User: The target is a putative esterase from Dietzia timorensis.

Target sequence: MDDRVRQEFLEMTKNTENLGSTLGFEYVEAGPDSVVIDVPVTAKLHQPVGIVHGGVYAAIAEEVASVAGQTWLGDRGNVVGVNNNTDFLRSVSEGTLRAVGTPIHRGRSQQLWRVEISDASGRVLATSQVRLANLTPKA

Starting nanobody, numbered sequentially along the chain: QVQLVESGGGLVQAGGSLRLSCAASGFFLIPYVVYWYRQAPGKEREWVAAIPTLYNITEYADSVKGRFTISRDNAKNTVYLQMNSLKPEDTAVYYCYVKRRGDYWGQGTQVTVSA

The structures and binding effects discussed here are computational predictions, with no experimental measurement behind them.

What does L54F do in the first round?

Expert: It is predicted to be harmful. The binder's L54, in CDR2, rests against the target's helical residues V67 and Q70, and with phenylalanine the complex has no reliable placement. A rigid ring may fit there less well than a branched aliphatic chain. The starting sequence remains the working design.

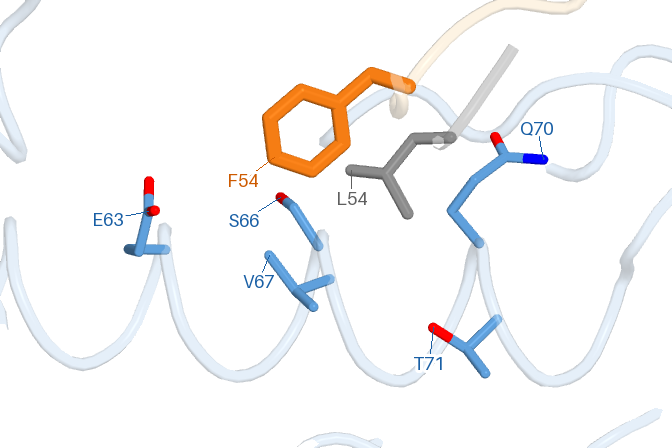
L54F beside the target's V67, Q70 and T71, with the old side chain gray, the new one orange and target residues blue. The close-ups each come from a single predicted structure, whose polar contacts are dashed; the text goes by what most predictions agree on, which may be fewer bonds.

User: What about I30F+Y35G?

Expert: The pair scores below the working design and is dropped. In CDR1, I30 lies against the target's strand residue A30, while Y35 only grazes its M12 and T16. One substitution adds bulk and the other removes a side chain, but the pose becomes uncertain and neither can be singled out.

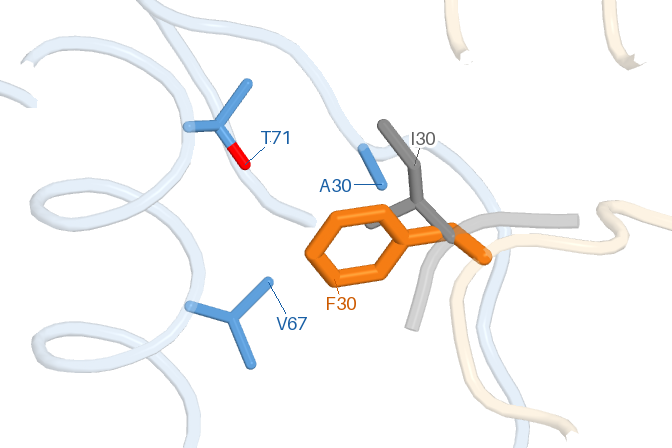
I30F with the target's A30, V67 and T71.

User: And Y35T+L54F?

Expert: Predicted affinity is lower, so nothing is kept. The binder's 35 shrinks at its marginal contact with the target's M12 and T16, and the ring again replaces leucine beside V67 and Q70. No dependable pose emerges. Since L54F does this alone, we learn little about threonine.

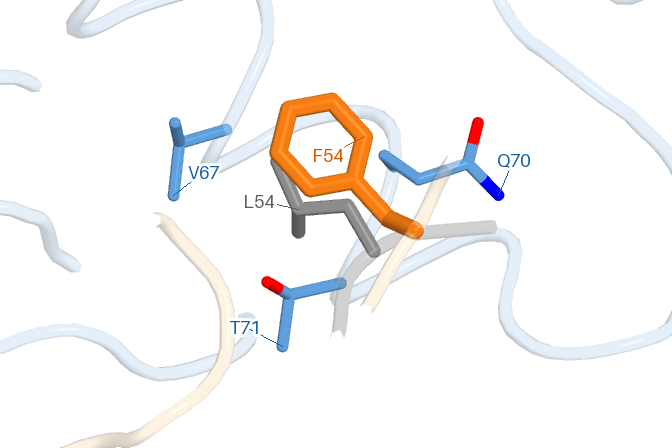
L54F near the target's V67, Q70 and T71.

User: How does Y32R+L54D fare?

Expert: This variant is predicted to bind more weakly and is set aside. Y32 in CDR1 brushes the target's F25 and Y27, and L54 meets its V67 and Q70. Both substitutions put charge next to uncharged, partly hydrophobic surface, which could be costly, though the docking is too uncertain to show it.

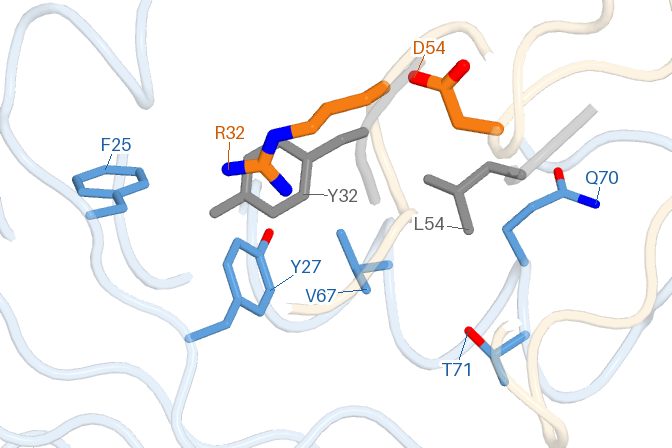
Y32R+L54D with the target's F25, Y27, V67 and Q70.

User: What happens with L54K?

Expert: It scores below the working design, which stays as it is. Leucine's contact with the target's V67 and Q70 gives way to an unresolved pose. Lysine is long, flexible and charged, so together with the phenylalanine result this suggests that the site prefers a compact, nonpolar side chain.

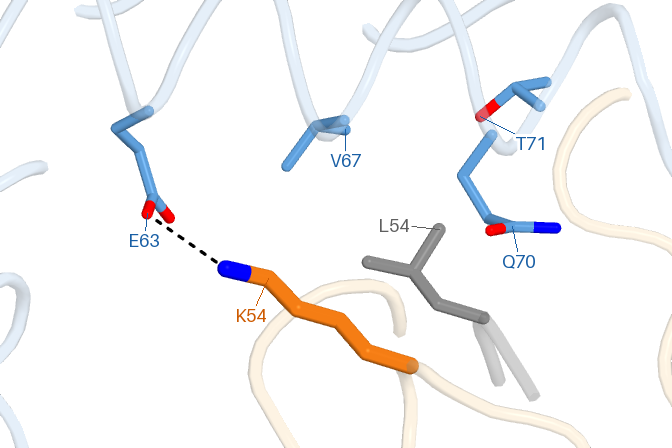
L54K among the target's E63, V67, Q70 and T71.

User: What is the effect of N56Q+R101I?

Expert: The combination is predicted to be harmful and is not adopted. N56 in CDR2 hardly reaches the target's D75, whereas R101 in CDR3 forms a salt bridge with its strand residue E26. Isoleucine cannot pair with a carboxylate, making it the likelier cause, but the substitutions come together and the variant has no trustworthy pose.

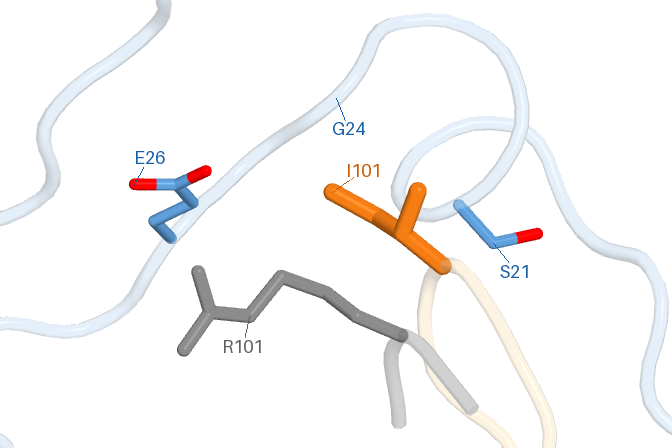
R101I near the target's S21, G24 and E26.

User: What does P31W do?

Expert: Predicted affinity is far lower, and proline stays. P31 in CDR1 sits against both Y27 on a target strand and V67 on a target helix. With tryptophan, the binder cannot be placed with confidence. The large indole probably overfills that space, and losing proline may also loosen the loop.

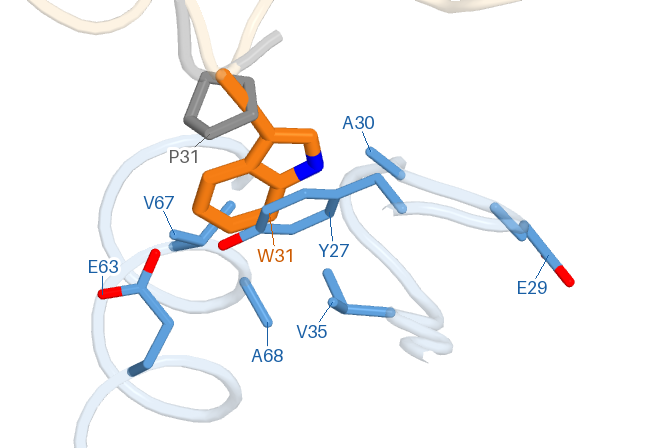
P31W, laid onto the earlier design's pose, with the target's Y27, E63 and V67.

User: And R100P?

Expert: It is predicted to be harmless, scoring about level with the working design, and is not carried forward. Arginine and proline at this CDR3 position both just skim the target's S21, so the side chain seems to contribute little.

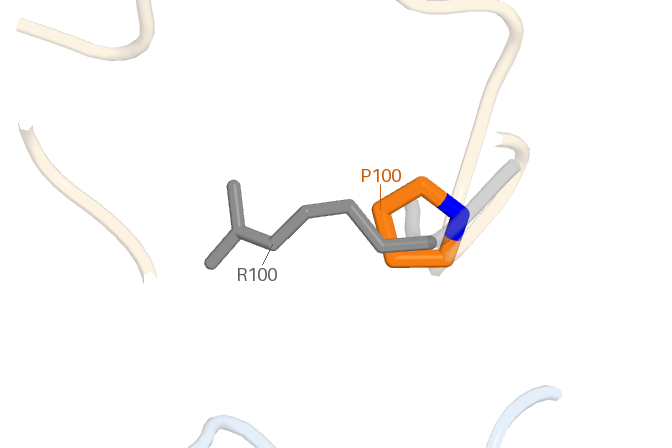
R100P, with no target residue close enough to be drawn.

User: What comes of Y35E?

Expert: It is predicted to be helpful and enters the working design. Where tyrosine only grazed the target's M12 and T16, glutamate forms a salt bridge with R6 and touches L10, both on a helix. The pose shifts: the binder's framework Y37 now contacts and hydrogen bonds to R6, and its V33 meets the target's N15. Giving that arginine an acidic partner plausibly anchors the new arrangement.

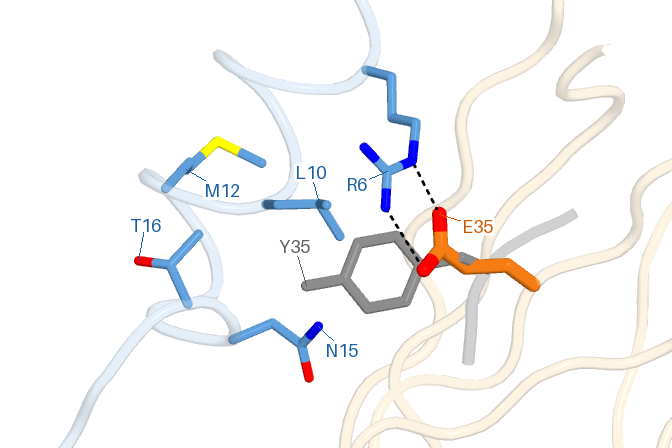
Y35E with the target's R6, L10, M12 and T16.

User: How about A50V+Y55H?

Expert: The pair scores far below the working design and is discarded. Both are in CDR2, where A50 lies against the target's F9 and Y55 against its Q70. Valine may crowd the F9 ring, or the smaller, more polar histidine may cover Q70 poorly. Without a credible pose, these possibilities cannot be separated.

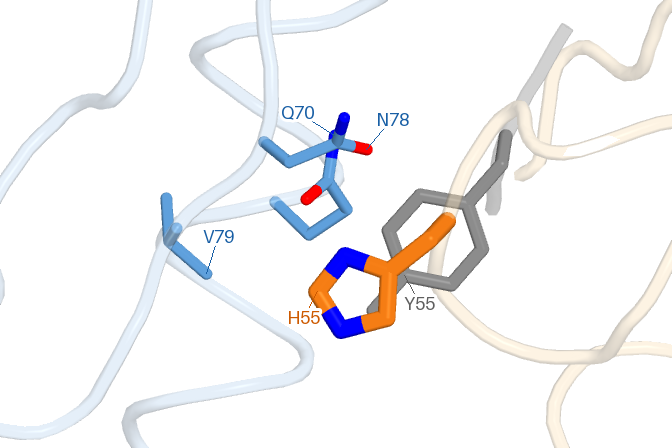
Y55H beside the target's Q70, N78 and V79.

User: What about V33L+L54S?

Expert: This variant is predicted to bind much more weakly, so it is left behind. V33 in CDR1 touches the target's loop residue N15, and leucine needs more room there. Serine at the binder's 54 gives up most of the nonpolar surface facing the target's V67 and Q70. Either could explain why the pose is no longer defined.

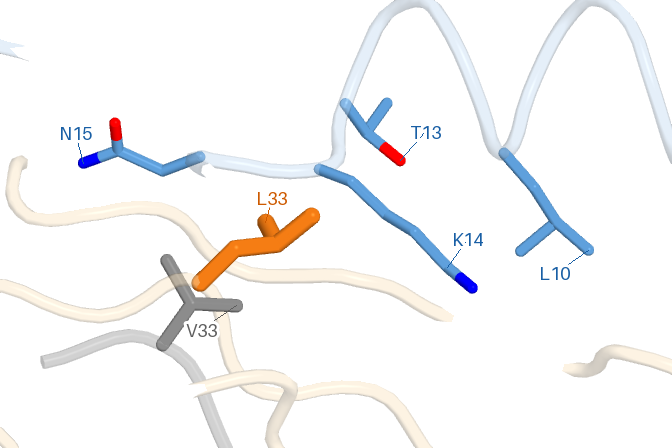
V33L with the target's L10, T13, K14 and N15.

User: What does Y55P+E59I do?

Expert: Predicted affinity is far lower, and the working design is unchanged. In CDR2, Y55 contacts the target's Q70 and E59 lies along its V5 and F9. Isoleucine might seem suited to those hydrophobic neighbors, but proline removes an aromatic ring and restricts the backbone. The placement is unreliable, and neither substitution is tested alone.

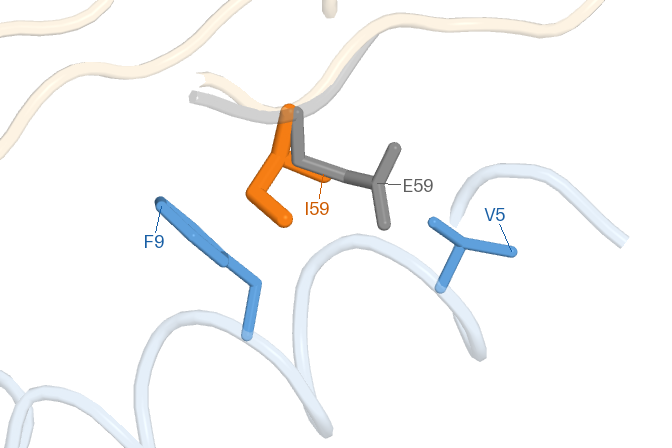
E59I, laid onto the earlier design's pose, with the target's V5 and F9.

User: And E35Y+I57L?

Expert: It scores below the working design, so E35 and I57 stay. The restored tyrosine touches the target's T13 and hydrogen bonds to its backbone, but gives up the R6 salt bridge and the L10 contact. In CDR2, leucine meets the target's F9 as isoleucine did.

The pose shifts, parting the binder's Y37 from R6 and its V33 from N15. Its E59 picks up a salt bridge with R6, and its L54 backbone hydrogen bonds to Q70, apparently without making up the loss. This agrees with the earlier gain from Y35E, although I57L could contribute.

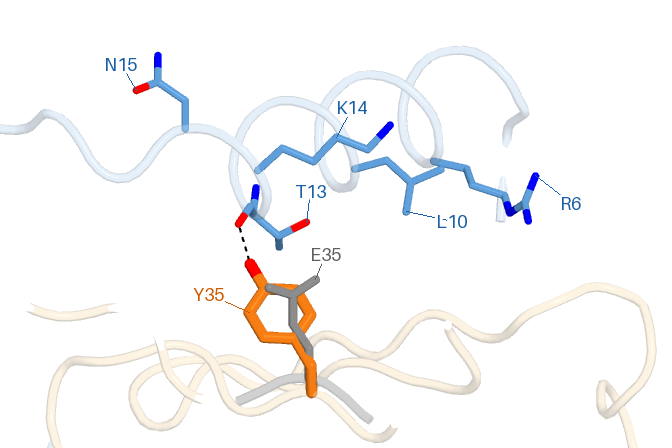
E35Y with the target's R6, L10 and T13.

User: What is the outcome of P52T+I57K?

Expert: The variant is predicted to bind more tightly and becomes the working design. Both CDR2 positions keep their target partners: F9 and T13 for threonine, and F9 for lysine, presumably through its hydrocarbon stem. Elsewhere, the binder's V33 gains contact with L10 and its E35 settles against R6, while its Y37 loses packing with R6 but keeps the hydrogen bond. A subtly better fit along the helix is possible, though the contacts credit neither substitution.

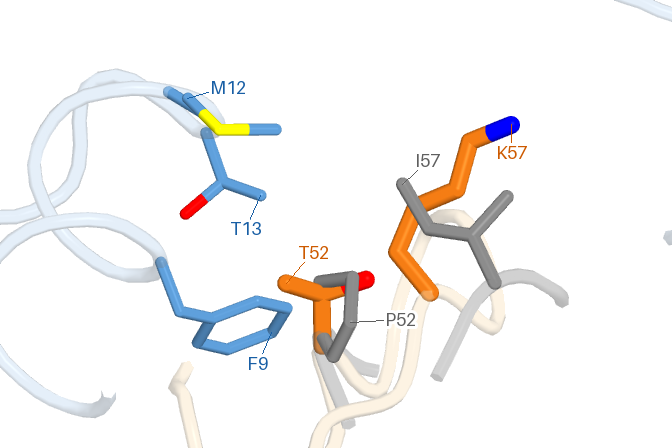
P52T+I57K with the target's F9, M12 and T13.

User: How does F28S+T52A turn out?

Expert: Predicted affinity is higher, and both substitutions are kept. In CDR1, F28 rested on the target's strand residues V28 and E29. S28 instead touches Y27 and E29, makes a backbone-to-backbone hydrogen bond with Y27, and hydrogen bonds to the backbone of A30. A small polar residue may let the loop approach the strand more closely.

The binder's A52 retains the contacts with F9 and T13, and its V33 now reaches F9, while its framework R72 loses a salt bridge with the target's D75. The new hydrogen bonds are an appealing explanation, but alanine may share the credit.

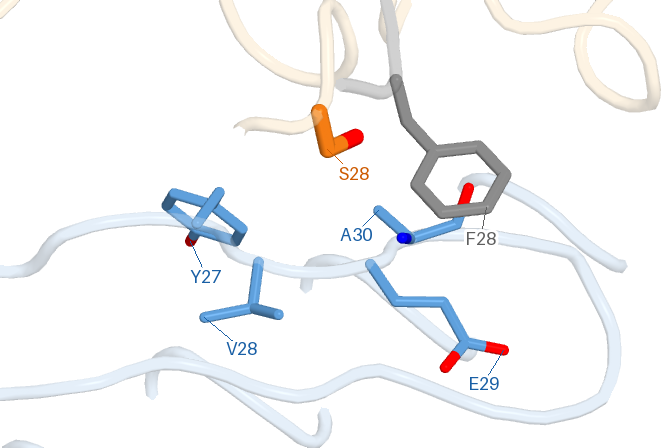
F28S along the target's Y27, V28, E29 and A30.

User: What about Y32F+T58S?

Expert: The pair is predicted to be harmful and is not retained. The binder's Y32 now lies against the target's Y27, and phenylalanine does the same without the hydroxyl. At 58 in CDR2, threonine and serine alike scarcely reach the target's F9. The contacts do not explain the drop.

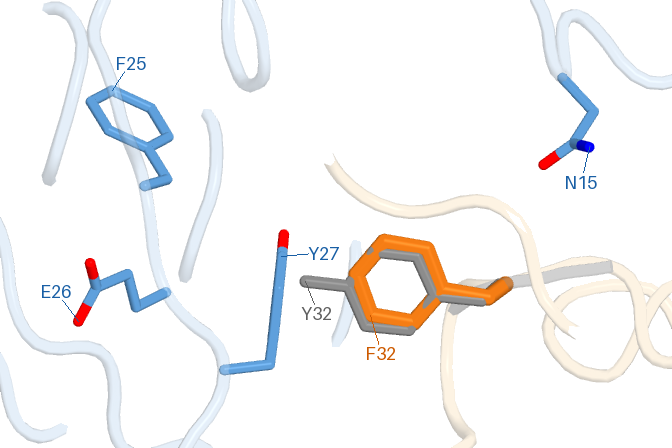
Y32F with the target's N15, F25 and Y27.

User: And T58S+R101K?

Expert: Predicted affinity is about unchanged, so the working design stands. The binder's S58 remains peripheral to the target's F9, and K101 preserves arginine's contact and salt bridge with E26. Either positive side chain seems to serve. T58S looks tolerated here, which points tentatively to Y32F as the problem in the previous round.

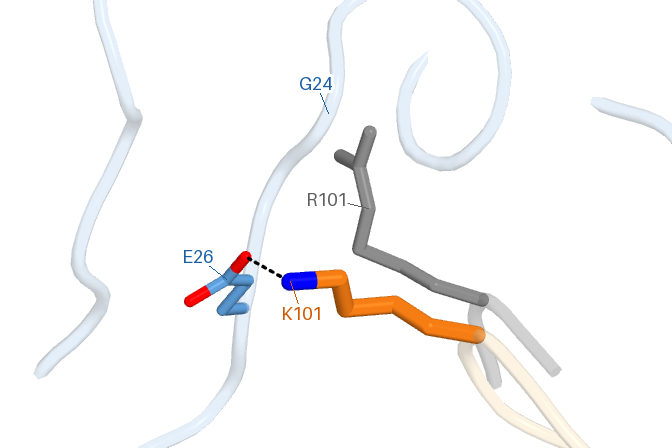
R101K beside the target's G24 and E26.

User: Which design is best overall?

Expert: The one carrying F28S+Y35E+P52A+I57K. It scores far above the start, and its predicted interface is moderately confident.

Final sequence: QVQLVESGGGLVQAGGSLRLSCAASGFSLIPYVVEWYRQAPGKEREWVAAIATLYNKTEYADSVKGRFTISRDNAKNTVYLQMNSLKPEDTAVYYCYVKRRGDYWGQGTQVTVSA

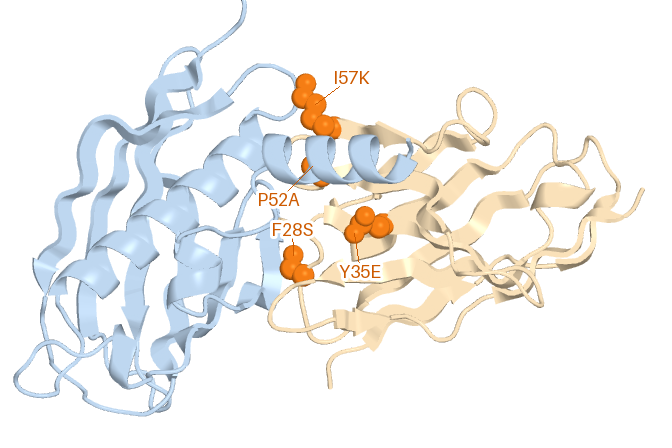
The whole final complex, with the target pale blue, the binder pale orange and side chains that differ from the start as orange spheres.

User: What does this target want from a binder?

Expert: The predictions favor an acidic residue at the binder's 35, paired with the target's R6 and supported by a hydrogen bond from Y37. This is the one gain isolated by a single substitution. On the same helix, the target's F9 is surrounded by the binder's small V33, A50 and A52, along with K57 and E59, while framework W47 covers the target's D2, V5 and R6.

Along the target's strand from E26 to A30, they favor a small hydrogen-bonding residue at the binder's 28, though serine arrives only together with A52. They also favor keeping I30, P31 and Y32, and a positive charge at 101 facing E26. Near the target's V67 and Q70, the binder's L54 and Y55 are best retained, as every variant replacing either scores lower.

The clearest things to avoid are a bulky ring at the binder's 31 and phenylalanine or lysine at 54. Enlarging 30, 33 or 50 and removing the charge at 101 also look unfavorable, though that evidence comes only from paired substitutions.